Reshaping a minibinder against a Bacteroidales Rieske domain-containing protein

Target sequence: MKRCLICLIALWATACTKVEEIRIPYRPVYLELDLAFEDRGLLELYSHRIYMPNDKTLLAIEKTGFGGVLVFHGMDIGFGAYQAYDAACPFEAKANTVVAVEDDIYAVCPVCGSRYDLTAGGIPAPGSASTYRLHRYNVQPAASSVGSKLIVGN

Starting binder, 87 residues: SDERILRKMKIIVAAYKALMERIADMIEALRKNAGGSKEALAAIAALELAARNIRANVIDHLTSSINRIKSEKNRQKARKLLQEVQQ

A model of the two together, with the target as the first chain:
Amino acid sequence: MKRCLICLIALWATACTKVEEIRIPYRPVYLELDLAFEDRGLLELYSHRIYMPNDKTLLAIEKTGFGGVLVFHGMDIGFGAYQAYDAACPFEAKANTVVAVEDDIYAVCPVCGSRYDLTAGGIPAPGSASTYRLHRYNVQPAASSVGSKLIVGN
Amino acid sequence: SDERILRKMKIIVAAYKALMERIADMIEALRKNAGGSKEALAAIAALELAARNIRANVIDHLTSSINRIKSEKNRQKARKLLQEVQQ
Repeated sequence: MKRCLICLIALWATACTKVEEIRIPYRPVYLELDLAFEDRGLLELYSHRIYMPNDKTLLAIEKTGFGGVLVFHGMDIGFGAYQAYDAACPFEAKANTVVAVEDDIYAVCPVCGSRYDLTAGGIPAPGSASTYRLHRYNVQPAASSVGSKLIVGN
Repeated sequence: SDERILRKMKIIVAAYKALMERIADMIEALRKNAGGSKEALAAIAALELAARNIRANVIDHLTSSINRIKSEKNRQKARKLLQEVQQ
């Protein structure tokens, strides 16, 4: 599976055929979101929540990646309405340099000022110092007929 | 507050319009550059379905937002924003 993904990415690469630089190191991500209760604020379109390691609402088994996890409720263009990213600025690439959401749809780095467009998968808006997008995590529904629970992972 | 709700509705409508324009551009490019290939036709159909689903979901969210607005004056402003998505 991972080898097939890498081969496909290489076929789409430029003339240099290189993999994009990995800015955000691997750290475990596991969040259980409950849209019917604890995380119901995410039901509103263009809402977000940032989960930091010191968040007292986290279960002991929950893990927040490198800088934290930003969950965004966007428009579903075929990849699901709920999207998740590492909260660390990929340009600064430091666990304690985390973005904050401005104007509902931009994740903004307080150090470099880069503005990551959450409606476009976290790509840096024009004028940003960063050429790197936010690091994405998987979001999938939990096995439930109601569909009120989501799992964020890597 | 009514003002916060209206502000978010304006952001959603603007983003919706930009997204619909991008989808229309992708469909046009697929028709011009890949013509009648099976893969291109399937991609166009998927984009058209996504556009319809996005519109329906946005209308639902805007309608719900209107119901949370307290002032009738502000409701009329919100209805105008909804109309921009419906037409």

The site on this Rieske domain-containing protein combines the target's strand residues Y46, S47 and I105 with loop residues E44, L45, M75 to G78, D103, D104 and T119. It offers hydrophobic side chains alongside acidic ones, and the binder faces it with its first two helices. All structures and binding effects here are computed, not measured. Each variant is compared with the parent, the best design so far, and replacements always refer to the binder.

What happens with L to H at position 19 and H to N at position 61? The leucine rests on the target's M75 and I77, the histidine on its E44 and L45. This variant is predicted to bind better and becomes the parent. Binder H19 keeps the leucine's partners, while N61 touches only L45, so the contacts offer no clear explanation.

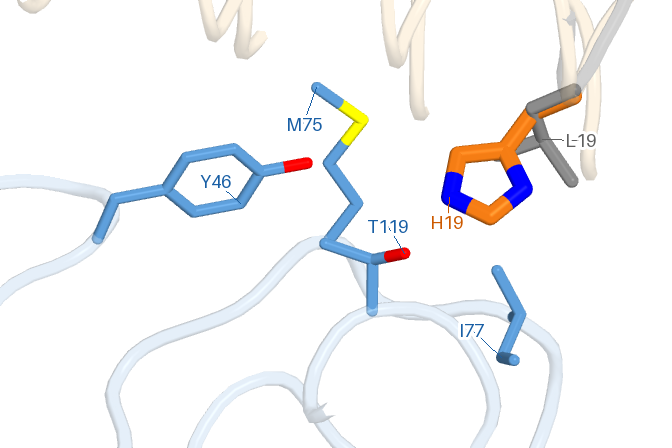
L to H at position 19 near target Y46, M75, I77 and T119, with the old binder overlaid on the new pose, the old side chain gray, the new orange and target residues blue. These views use one predicted model apiece and draw its polar contacts as dashes; the text counts only contacts that most of the models share.

How about R to K at position 4 and V to L at position 58? The arginine has no steady partner, and the valine lies against target M75. Predicted binding is far worse, and the parent stays. No reliable pose emerges, though one possibility is that leucine crowds the space beside M75.

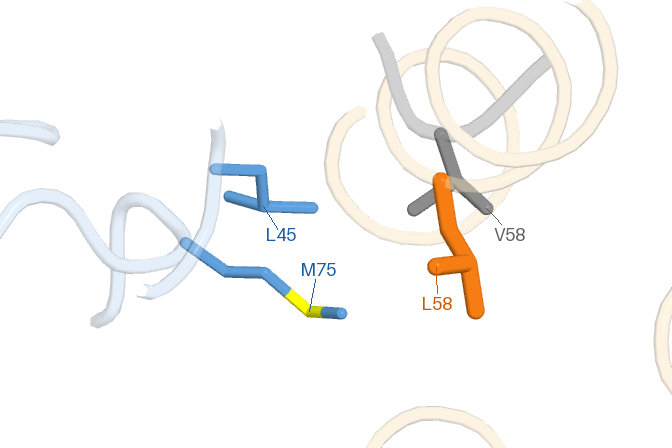
V to L at position 58, with target L45 and M75.

What follows from I to M at position 11, Y to F at position 16 and A to G at position 40? The isoleucine contacts target Y46 and I105, the tyrosine grazes M75, and the alanine has no regular contact. The variant is predicted to bind far worse and is dropped. The binder shifts, its M11 loses target Y46, and its V58 leaves M75, although A15 and N61 gain contacts. Glycine may also weaken helix 2.

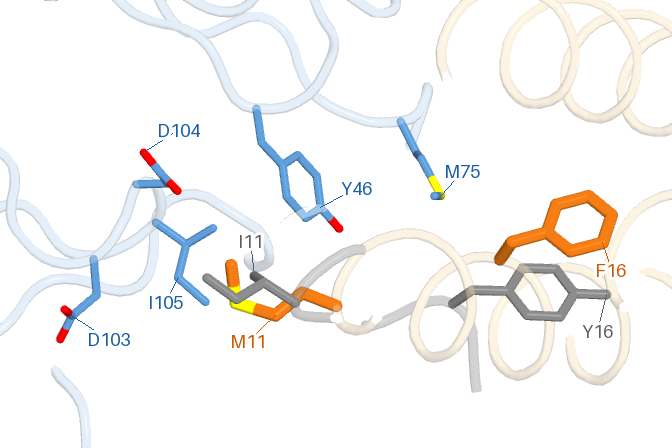
I to M at position 11 and Y to F at position 16, with target Y46, M75, D103, D104 and I105.

What do A to L at position 40 and I to S at position 54 do? Only the isoleucine meets the target, along M75, D76 and I77. The pair is predicted to bind much worse, leaving the parent unchanged. Binder S54 reaches only M75, suggesting that a small polar side chain covers this loop poorly.

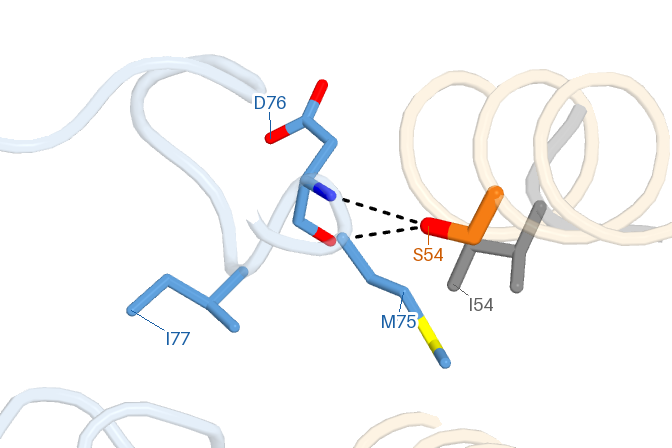
I to S at position 54, with target M75, D76 and I77.

Next, what of K to F at position 8, M to A at position 26 and A to V at position 40? The lysine forms a salt bridge with target E44 and leans on D104, while the others lack stable contacts. Far worse binding is predicted, so none is kept. The complex cannot be modelled with confidence, perhaps because phenylalanine puts an uncharged ring between acidic groups.

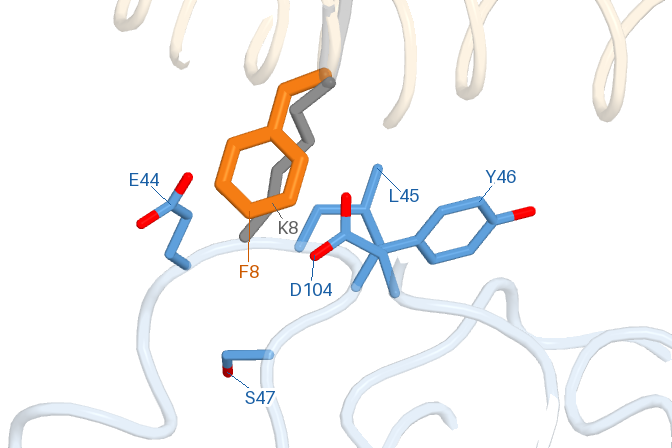
K to F at position 8, overlaid on the parent's pose, with target E44, L45, Y46, S47 and D104.

Suppose the replacements are I to L at position 11, A to H at position 15 and S to A at position 64? The isoleucine touches target Y46 and I105, the alanine Y46, and the serine nothing consistently. This combination is predicted to bind better and is carried forward. Binder H15 hydrogen-bonds to target Y46 and extends to M75 and T119, L11 stays on Y46, and N61 bonds to the backbone of L45. A polar ring that both fills space and pairs with the tyrosine plausibly contributes, though it is not tested alone.

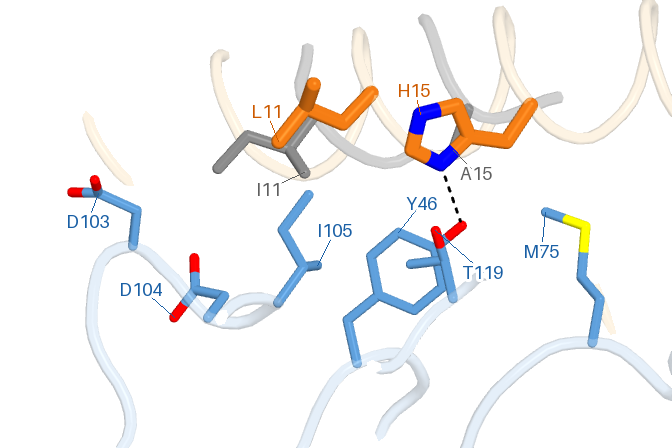
A to H at position 15 and I to L at position 11, with target Y46, M75, D103, D104, I105 and T119.

How does the binder take R to E at position 7, K to R at position 8 and I to H at position 54? The arginine pairs with target D104. The lysine pairs with E44, bonds to the Y46 backbone and touches D104, and the isoleucine meets D76. The variant is predicted to bind far worse and is set aside. Its placement is uncertain, but binder E7 would probably repel target D104.

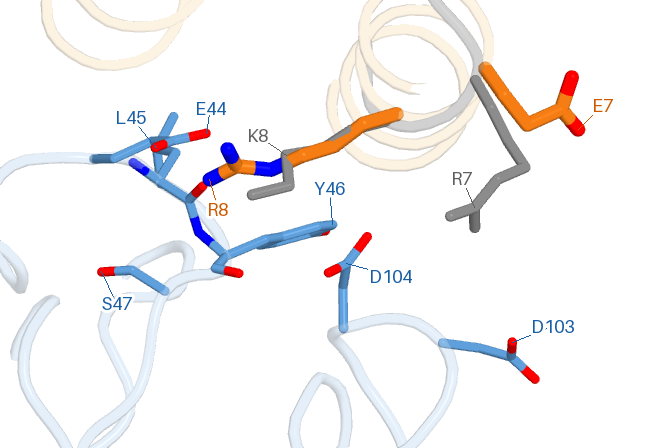
K to R at position 8 and R to E at position 7, overlaid on the parent's pose, with target E44 to S47, D103 and D104.

And I to K at position 12 with R to K at position 68? The isoleucine nestles among target L45, Y46 and M75, and the arginine forms a salt bridge with E44. Binding is predicted to be much worse, so the parent stands. No dependable pose results. Burying a charge among hydrophobic residues is the likelier problem, since position 68 stays positive.

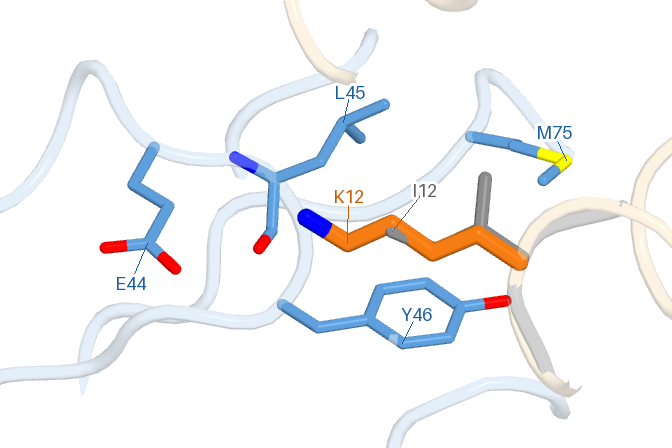
I to K at position 12, overlaid on the parent's pose, with target E44, L45, Y46 and M75.

What comes of H to V at position 15, H to L at position 19 and N to I at position 61? Binder H15 bonds to target Y46 and touches M75 and T119, H19 rests on M75, and N61 bonds to the L45 backbone. This variant is predicted to bind far worse and is discarded. Both hydrogen bonds vanish, the pose moves, L19 merely brushes target I77, and binder K8 loses its backbone bond. Hydrophobic contact apparently does not substitute for these polar links.

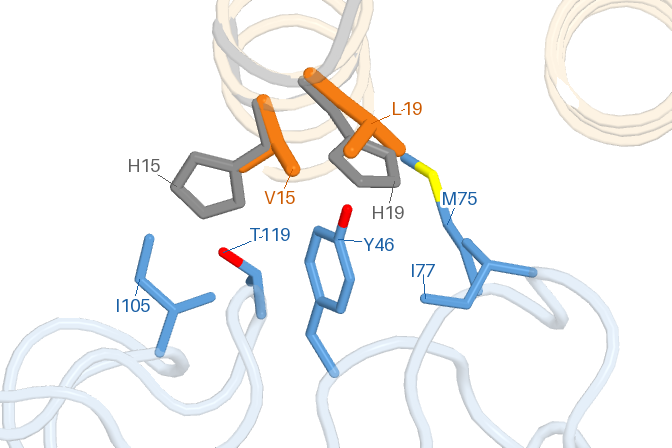
H to V at position 15 and H to L at position 19, with the old binder overlaid on the new pose, near target Y46, M75, I77, I105 and T119.

What about K to R at position 32 and I to L at position 54? The lysine has no lasting target contact, and the isoleucine sits against target D76. Better binding is predicted, making this the new parent. Binder R32 remains unengaged, while L54 lies on target M75, arguably a more suitable neighbor for a hydrocarbon than aspartate.

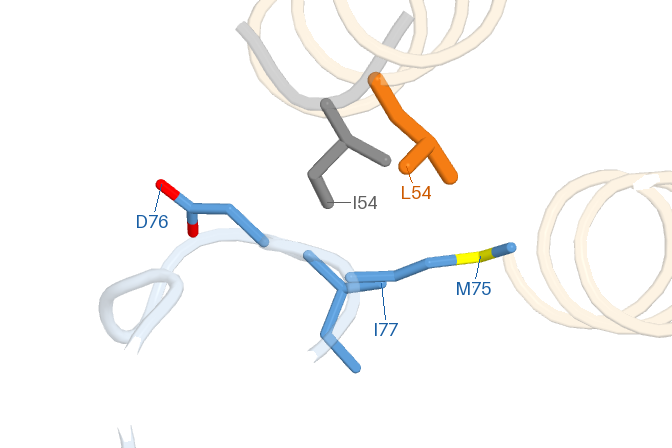
I to L at position 54, with target M75, D76 and I77.

How do D to E at position 2, R to H at position 4 and A to I at position 50 fare? The aspartate has no steady partner, the arginine skims target D104, and the alanine barely reaches D76, I77 and G78. Together they are predicted to bind better, and all are kept. Binder H4 hydrogen-bonds to target D104, and I50 settles onto I77 and G78. Firmer contact at both ends of the site may account for the gain.

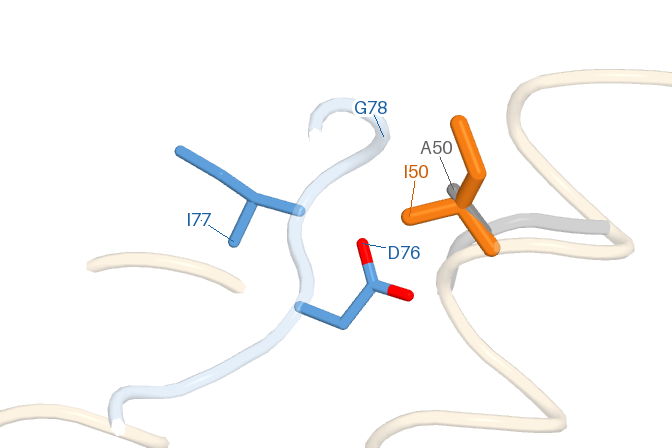
A to I at position 50, with target D76, I77 and G78.

What results from L to I at position 54 and N to Y at position 57? The leucine contacts target M75, and the asparagine just brushes L45. The variant is predicted to bind far worse and is not retained. Binder Y57 touches target L45 and bonds to H73, but I54 moves to I77, H15 loses M75, and I50 loses G78. The new contacts seem to come at the expense of the existing fit.

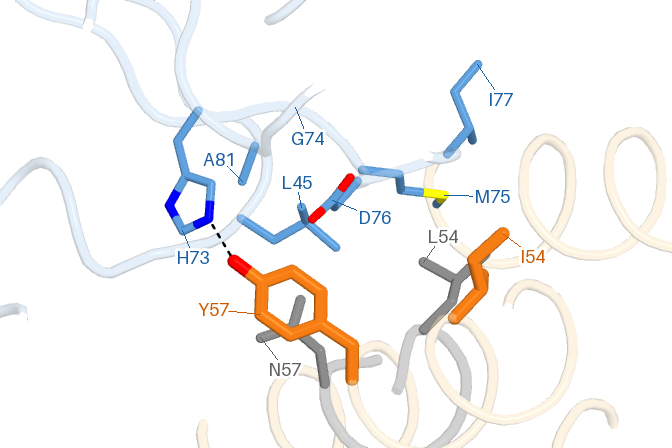
L to I at position 54 and N to Y at position 57, with target L45, H73 to I77 and A81.

What if K to M at position 8 joins L to Y at position 11 and N to Y at position 61? The lysine links target E44, D104 and the Y46 backbone, the leucine covers Y46 and I105, and the asparagine touches L45. Predicted binding is far worse, and the parent remains. In a shifted pose, the new tyrosines bond to target T119 and D104, but M8 only meets I105, and binder H4 and H15 lose their hydrogen bonds. Lost charge and added bulk may both displace helix 1.

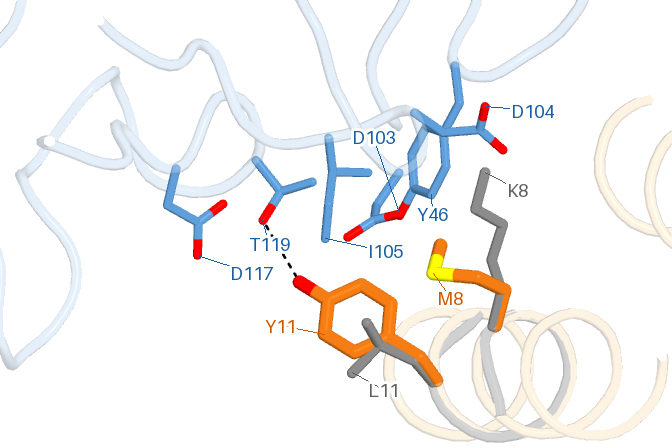
K to M at position 8 and L to Y at position 11, with the old binder overlaid on the new pose, near target Y46, D103, D104, I105, D117 and T119.

Where do L to I at position 11, I to W at position 50 and N to E at position 57 lead? The old residues touch, respectively, target Y46 and I105, I77 and G78, and, faintly, L45. This variant is predicted to bind worse and is left behind. Binder W50 bonds to the target's D76 backbone and E57 to H73, while I11 loses I105. Whether that loss outweighs the additions is unclear from contacts alone.

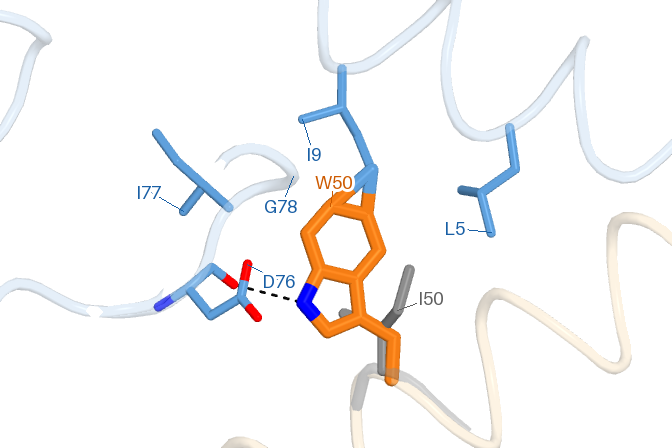
I to W at position 50, with the old binder overlaid on the new pose, near target L5, I9, D76, I77 and G78.

What is the effect of N to S at position 61 and R to I at position 68? The asparagine rests on target L45, and the arginine pairs with E44. The variant is predicted to bind about the same, and the parent is retained. Binder S61 still touches L45, but I68 has no steady contact. That salt bridge looks dispensable, perhaps because binder K8 also pairs with E44.

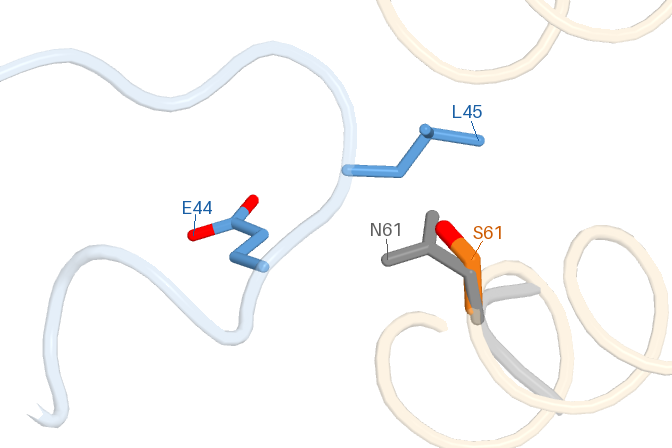
N to S at position 61, with target E44 and L45.

How about Y to S at position 16, I to V at position 50 and V to L at position 58? The isoleucine covers target I77 and G78, the tyrosine grazes M75, and the valine grazes L45 and M75. Much worse binding is predicted, so these are dropped. No trustworthy pose forms, as in the earlier variant with binder L58, again hinting at crowding without isolating it.

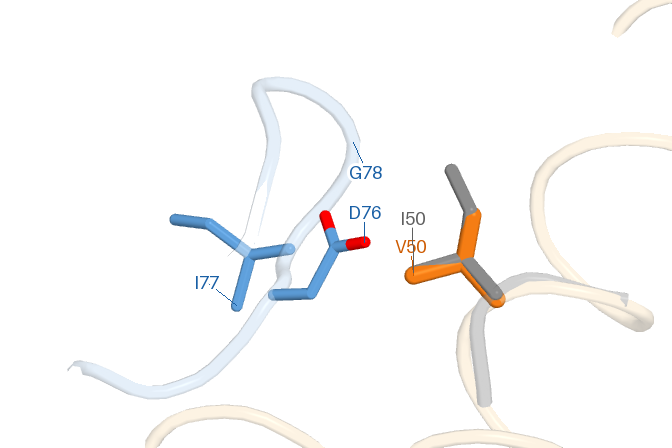
I to V at position 50, overlaid on the parent's pose, with target D76, I77 and G78.

What do H to Y at position 4 and L to Y at position 54 bring? The histidine bonds to target D104, and the leucine lies on M75. The pair is predicted to bind far worse, and the parent holds. With no well-defined pose, the cause is uncertain, though either tyrosine may be too large.

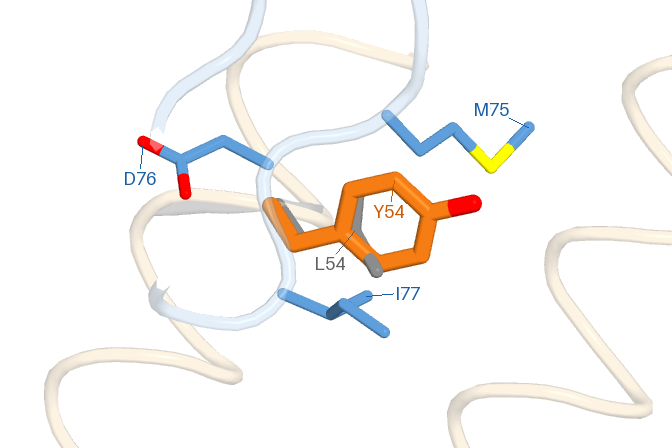
L to Y at position 54, overlaid on the parent's pose, with target M75, D76 and I77.

The best design is the parent that gained E2, H4 and I50. It is predicted to bind far better than the start, with a confidently modelled interface.

Final binder: SEEHILRKMKLIVAHYKAHMERIADMIEALRRNAGGSKEALAAIAALELIARNLRANVIDNLTASINRIKSEKNRQKARKLLQEVQQ

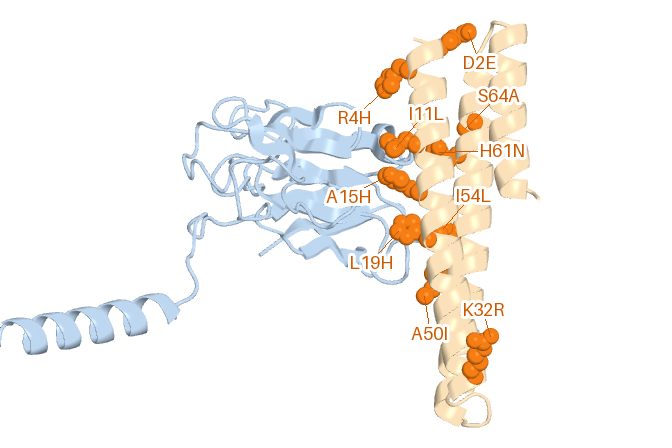
The whole final complex, with the target pale blue, the binder pale orange and side chains that differ from the start as orange spheres.

What does this target want from a binder? Because replacements came in groups, individual preferences are inferences. On helix 1, the predictions favor K8 between the target's E44 and D104, with H4 hydrogen-bonding to D104. They favor aliphatic L11 and I12 against the target's L45, Y46, M75 and I105, with H15 bonding to Y46 and H19 lying over M75 and I77.

On helix 2, they favor medium-sized hydrophobic side chains, I50 on the target's I77 and G78 and L54 on its M75. A small polar residue suits position 61 beside target L45, while the salt bridge from binder R68 appears optional.

The predictions argue against replacing binder K8, placing an acid at position 7 or a charge at 12, enlarging V58, trading the polar residues at 15, 19 and 61 for hydrophobic ones together, or putting bulky aromatics at 11, 50 or 54. Extra hydrogen bonds appear to be worth little when they disturb the fit around the target's Y46 and M75.